Q: The target is a WhiB family transcriptional regulator from Streptomyces cyaneofuscatus.

Target sequence: MSIDAFFRGDGETDIEWAPRRTAALRLCAGCPVRAACEELALRDGEGDPDTDEIVRGGLTGPELAAARAAHAVRLAVAVDADRDTEGSQLDALMTERHALAIASTERVRDGKRVPAAVVQQEQNAKVRTLNLLITQARTARRTRAGWGVAA

Starting binder sequence: SLKEDREELLSEVDGLREEVKGMSKEEVEEFIEEKYKEAKAELREKIEDYFSKYGSGNPLKDERIIDIIFDDITDEILEVFDSIRADHARSQ

Modelled complex:
Amino acid sequence: MSIDAFFRGDGETDIEWAPRRTAALRLCAGCPVRAACEELALRDGEGDPDTDEIVRGGLTGPELAAARAAHAVRLAVAVDADRDTEGSQLDALMTERHALAIASTERVRDGKRVPAAVVQQEQNAKVRTLNLLITQARTARRTRAGWGVAA
Amino acid sequence: SLKEDREELLSEVDGLREEVKGMSKEEVEEFIEEKYKEAKAELREKIEDYFSKYGSGNPLKDERIIDIIFDDITDEILEVFDSIRADHARSQ
Repeated sequence: MSIDAFFRGDGETDIEWAPRRTAALRLCAGCPVRAACEELALRDGEGDPDTDEIVRGGLTGPELAAARAAHAVRLAVAVDADRDTEGSQLDALMTERHALAIASTERVRDGKRVPAAVVQQEQNAKVRTLNLLITQARTARRTRAGWGVAA
Repeated sequence: SLKEDREELLSEVDGLREEVKGMSKEEVEEFIEEKYKEAKAELREKIEDYFSKYGSGNPLKDERIIDIIFDDITDEILEVFDSIRADHARSQ
């Protein structure tokens, strides 16, 4: 069963969608990770009370919307906790990057002084790696930032 | 100053919000990709020009600071483009 089995197609009528929706619901009912899938869909903000275009976690779009409303406070706390964890990880990466930016170039290896330019090149390579990781973390946070943000 | 150059670049990117009106979602993504590449190239040039005039005199030390500033301002540019995408999607 392809991932498209859980999404109503563009132009698909209610008559065409209904049996496919029922099949998707049956697949979810037998899934050992159904509750986890439901929780992820709720945290992602999926579901619309007025449209029936999706099945996630054994629930239709309207059912997901109703469940999200029923658990709104708990879900907001869970999303905020996930954001705080991601923020801490980003802060740690930026702290490490700052430490490298101001780090000494004095290094001794095997009893010999390493040339300052070699140390600086190694530090610069590490900064570039950290910048990549920071960019990845920022992208992930930005994708989620619209969830629950009022500003 | 570098601060002024940053503010000018971010304002210029923010102004692109008007240019995406009337575009399809696919046209907006193609436009943003092109403008993002242009903004990054301009940013890099401005940062490197600043350090050519006011840097420490140690090119390897300056290189890491340039990379850090570039990465951080690039993130700000991406935030403006994400805002433009969101406004466009809401207007459709």

A: Every structure and binding outcome here is a computational prediction, not an assay result.

Q: Would you expect phenylalanine in place of the binder's Asp72 to help it engage the target?

A: No, it should hinder engagement. Asp72, on the binder's third helix, forms salt bridges with the target's Arg97 and Arg138. An uncharged ring cannot replace them, which probably explains the setback, though this design has no reliable pose. The starting design stays.

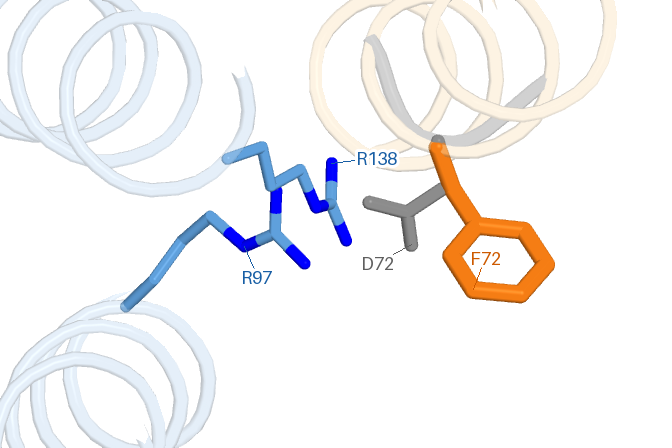
Phenylalanine in place of Asp72, laid onto the earlier pose near Arg97 and Arg138, with the old side chain gray, the new one orange and target residues blue. Each close-up shows one of several predicted models, with close polar atoms joined by dashes; the text goes by what most predictions agree on, which may be fewer bonds.

Q: How does a design with histidine in place of Asp67 and methionine in place of Leu78 compare with the best design so far?

A: It is predicted to bind far more weakly. On the same helix, Asp67 makes a backbone hydrogen bond with the target's Asn131, and Leu78 rests against its Arg142. The new pose is too uncertain to show which mutation is responsible, and neither is kept.

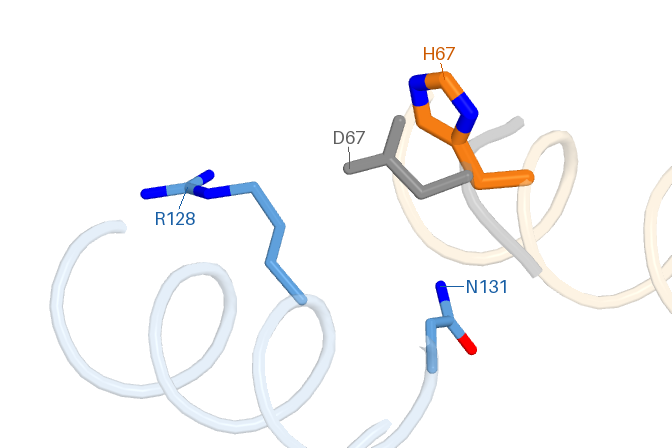
Histidine in place of Asp67, with the target's Arg128 and Asn131.

Q: Where does a design rank with methionine in place of Arg64 and tryptophan in place of His88?

A: Above the best design so far in predicted binding, so both third-helix mutations carry forward. Arg64 hydrogen-bonds to the target's Gln123, Asn124 and Leu100 backbone. In a shifted pose, Met64 gives up those bonds and lies against Ala101, Asn124 and Val127, a partly nonpolar patch that plausibly suits it. Trp88 meets the target's Trp147, whereas His88 has no steady contact. Either mutation could be helping.

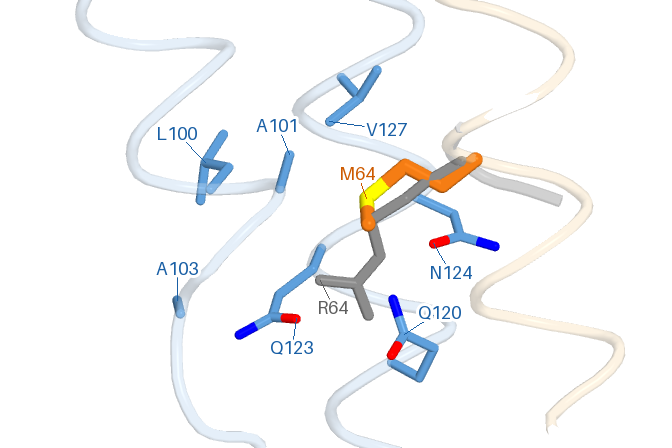
Methionine in place of Arg64, with the target's Ala101, Gln123, Asn124 and Val127.

Q: Do tyrosine in place of Asp67 and phenylalanine in place of Leu78 compromise binding?

A: Yes, severely, according to the prediction, so both are dropped. Tyr67 leans on the target's Arg128, which Asp67 only grazes, and Phe78 keeps leucine's contact with Arg142. But the pose moves, and the binder's Asp82 no longer nestles against Arg142. The two rings may be too bulky together.

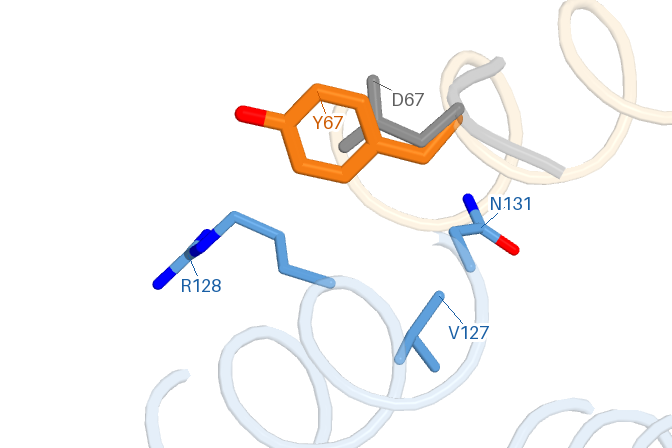
Tyrosine in place of Asp67, with the target's Val127, Arg128 and Asn131.

Q: Is arginine in place of Met64, with glutamate in place of Asp75, better, worse or a tie?

A: Worse in the prediction, and neither is kept. Glu75, on the third helix, preserves aspartate's salt bridges to the target's Arg138 and Arg142. As the pose shifts, Arg64 hydrogen-bonds to Gln123 and the Ala101 backbone but lacks methionine's contacts with Asn124 and Val127. That loss is the likelier cause, though it is not isolated.

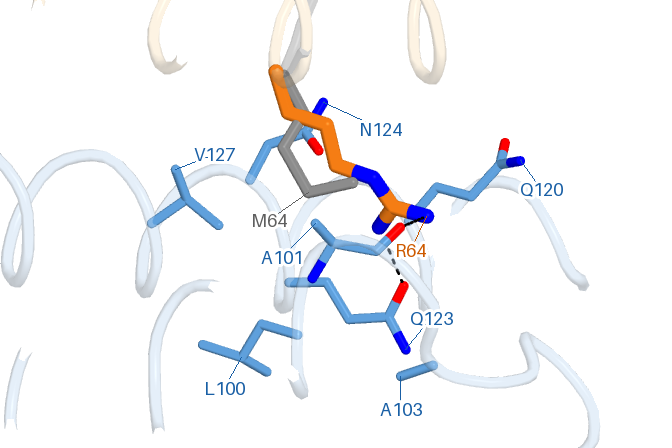
Arginine in place of Met64, with the target's Ala101, Gln123, Asn124 and Val127.

Q: Would you expect asparagine in place of Met64 to help?

A: No, it should weaken binding, so methionine stays. Asn64 still meets the target's Asn124 and Val127 but misses Ala101. The pose shifts, and the binder's Asp71 loses its salt bridges to Arg97 and Arg138. With only one mutation, this suggests the patch prefers methionine's nonpolar reach to a short amide.

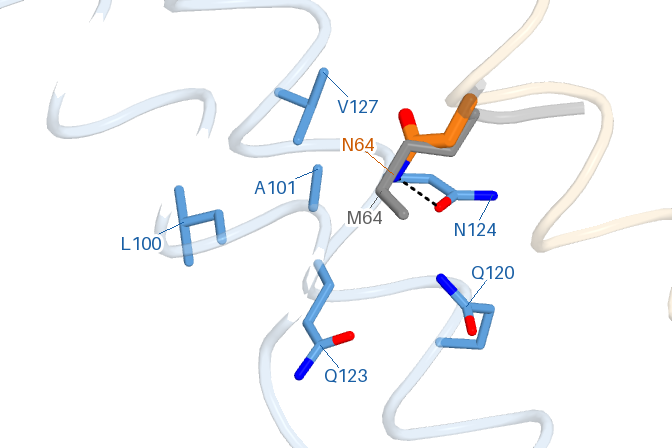
Asparagine in place of Met64, with the target's Ala101, Asn124 and Val127.

Q: Describe binding with glutamate in place of Asp75 and tyrosine in place of Ala86.

A: It is predicted to be about the same, so the best design so far stands. In a shifted pose, Glu75 keeps the salt bridge to the target's Arg142 and still touches Arg138, though without that bridge. Tyr86, late in the third helix, only brushes the target's Trp147, as alanine does. A longer acid seems tolerable at 75.

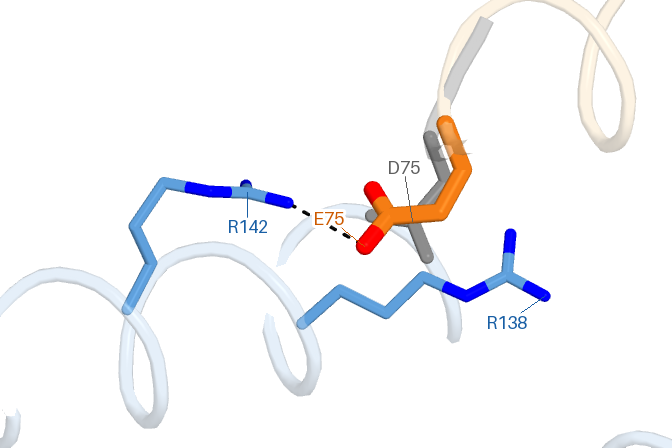
Glutamate in place of Asp75, with the target's Arg138 and Arg142.

Q: How would you rank phenylalanine in place of Met64, together with glutamine in place of Ala86?

A: Far below the best design so far in predicted binding, and both are discarded. Ala86 hardly reaches the target, while Met64 fits against its Ala101, Asn124 and Val127. A rigid ring may not fit where a flexible chain does, but there is no dependable pose, and Gln86 could share the blame.

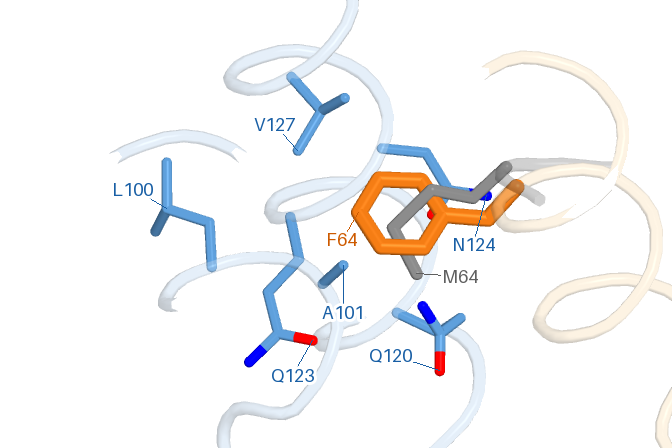
Phenylalanine in place of Met64, with the target's Ala101, Asn124 and Val127.

Q: Does lysine in place of Asp75 compromise binding?

A: Yes, it is expected to, so aspartate stays. Lys75 still lies against the target's Arg138, but the salt bridges to Arg138 and Arg142 disappear. A positive charge beside two arginines is probably unfavorable, and a backbone hydrogen bond gained between the binder's Asp67 and the target's Asn131 does not compensate.

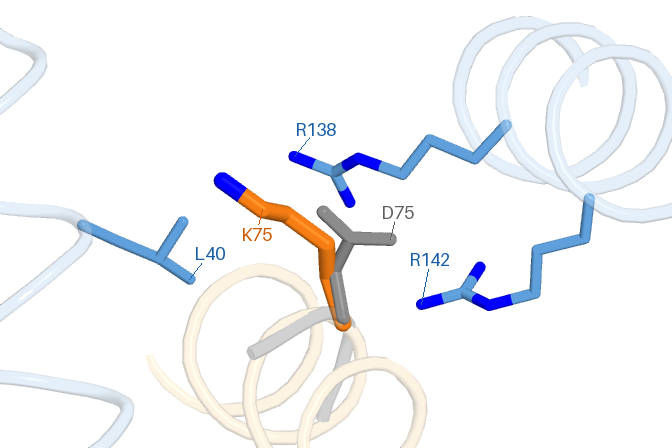
Lysine in place of Asp75 near the target's Arg138 and Arg142, with the old binder laid onto the new pose.

Q: Better, worse or a tie for aspartate in place of Glu29 and glutamate in place of Met64?

A: Much worse, as modelled, and neither carries forward. Glu29, on the binder's second helix, touches and hydrogen-bonds to the target's Trp147. Aspartate may fall short of it, while Glu64 would bring a charge to the Ala101 and Val127 patch. With no trustworthy pose, both explanations remain guesses.

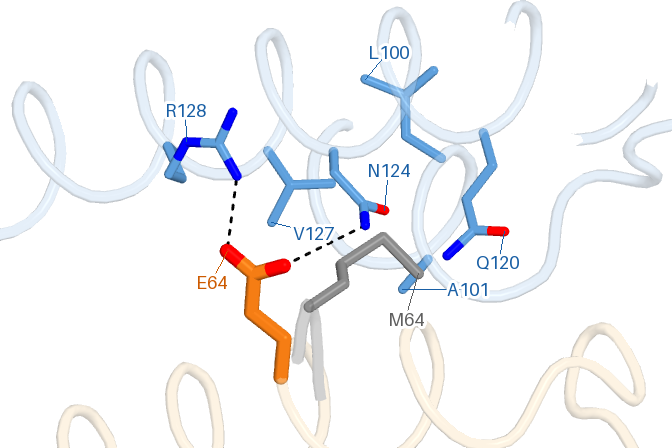
Glutamate in place of Met64, with the target's Ala101, Asn124 and Val127.

Q: Should phenylalanine in place of Ile65 and asparagine in place of Asp67 help the binder engage?

A: Yes, they should, and this becomes the best design so far. Phe65, on the third helix, settles against the target's Ala101, which isoleucine scarcely reaches. Asn67, like aspartate, only skims Asn131. The pose shifts, and the binder's Asp71 loses its salt bridges to Arg97 and Arg138. Added nonpolar contact may outweigh that, but neither mutation can be credited alone.

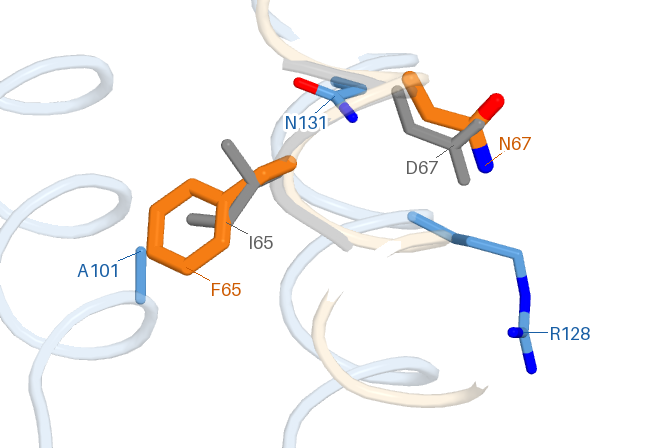
Phenylalanine in place of Ile65 and asparagine in place of Asp67, with the target's Ala101, Arg128 and Asn131.

Q: How does the design bind with valine in place of Asp71?

A: More tightly, the prediction says, so valine is kept. By now Asp71, on the third helix, makes only glancing contact with the target's Asn131, Thr135 and Arg138. Val71 sits against Asn131, although the binder's Phe65 loses its contact with Ala101. A compact nonpolar group probably serves better here than a charge with no firm partner.

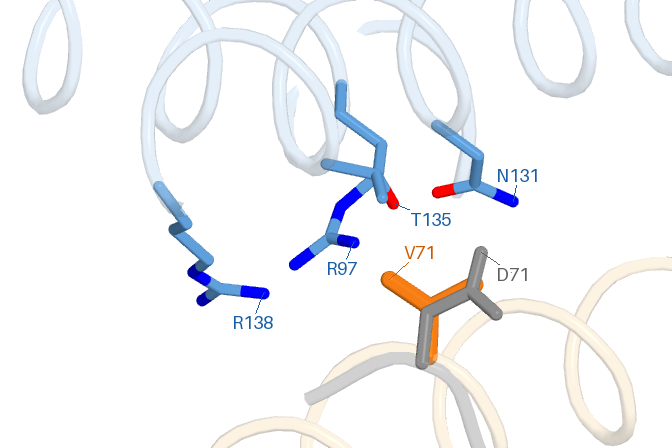
Valine in place of Asp71, with the target's Arg97, Asn131, Thr135 and Arg138.

Q: Where does asparagine in place of Val71 rank?

A: Below the best design so far in predicted binding, so valine stays. Asn71 keeps the contact with the target's Asn131 and hydrogen-bonds to Thr135. In the shifted pose, the binder's Lys25 meets Trp147 and its Asn67 makes a backbone hydrogen bond with Asn131, but Met64 leaves Asn124. The new bonds may not repay the cost of pulling polar groups away from water.

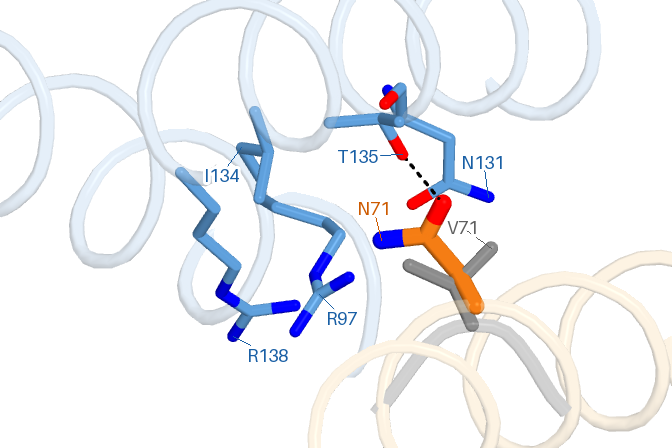
Asparagine in place of Val71, with the target's Asn131, Thr135 and Arg138.

Q: Do tyrosine in place of Asn67 and proline in place of Asp82 compromise binding?

A: Yes, the predicted loss is large, and both are dropped. Asn67 has little contact to lose, but Asp82 forms a salt bridge with the target's Arg142. Proline removes that charge and may distort the third helix. The pose is unreliable, however, and Tyr67 also appears in an earlier large setback.

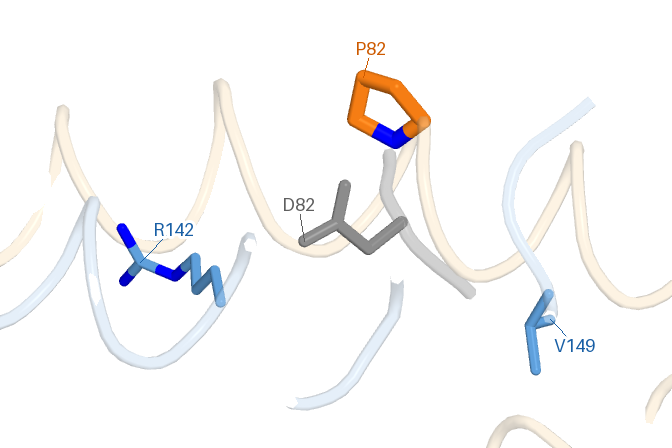
Proline in place of Asp82, with the target's Arg142 and Val149.

Q: Is glutamate in place of Asn67, with proline in place of Ile68, better, worse or a tie?

A: Worse by prediction, so neither is kept. Glu67 remains at the fringe of the target's Asn131, and Pro68 retains isoleucine's contacts with Arg97 and Val127. The binder's Glu63 gains a hydrogen bond to Asn124 and a salt bridge to Arg128, while its Leu60 loses Ala117. These contacts do not clearly explain the result, though proline may strain the third helix.

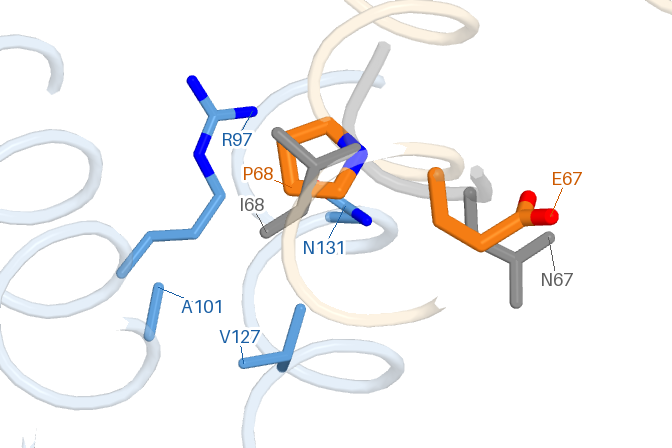
Proline in place of Ile68 and glutamate in place of Asn67, with the target's Arg97, Val127 and Asn131.

Q: Which design is best overall?

A: The one carrying Met64, Phe65, Asn67, Val71 and Trp88. It is predicted to bind far better than the start, with a confidently modelled interface.

Final sequence: SLKEDREELLSEVDGLREEVKGMSKEEVEEFIEEKYKEAKAELREKIEDYFSKYGSGNPLKDEMFINIIFVDITDEILEVFDSIRADWARSQ

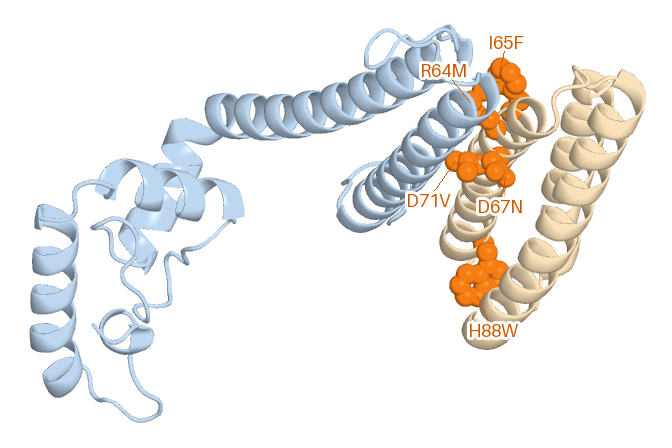
The final complex, with the target pale blue, the binder pale orange and side chains that differ from the start as orange spheres.

Q: What does this target want from a binder?

A: The predictions favor a helix with a largely nonpolar stretch followed by an acidic one. In the first, the binder's Leu60 meets the target's Ala117, Gln120 and Gln121, with Lys61 also against Gln120. Flexible Met64 covers Ala101, Asn124 and Val127, Ile68 meets Arg97 and Val127, and compact Val71 rests on Asn131.

In the second, the binder's Asp72 pairs with the target's Arg97 and Arg138, Asp75 with Arg138 and Arg142, and Asp82 with Arg142, which Leu78 also touches. Phe65, Asn67 and Trp88 arrive in improved designs but make no firm final contact, so their individual value is uncertain.

The predictions disfavor replacing the acids at 72 or 75 with a ring or a positive charge, respectively, and putting short polar side chains at 64 or 71. Less certainly, since these come only in paired mutations, they disfavor rings at 64 or 67, charges at 64 and prolines within the helix.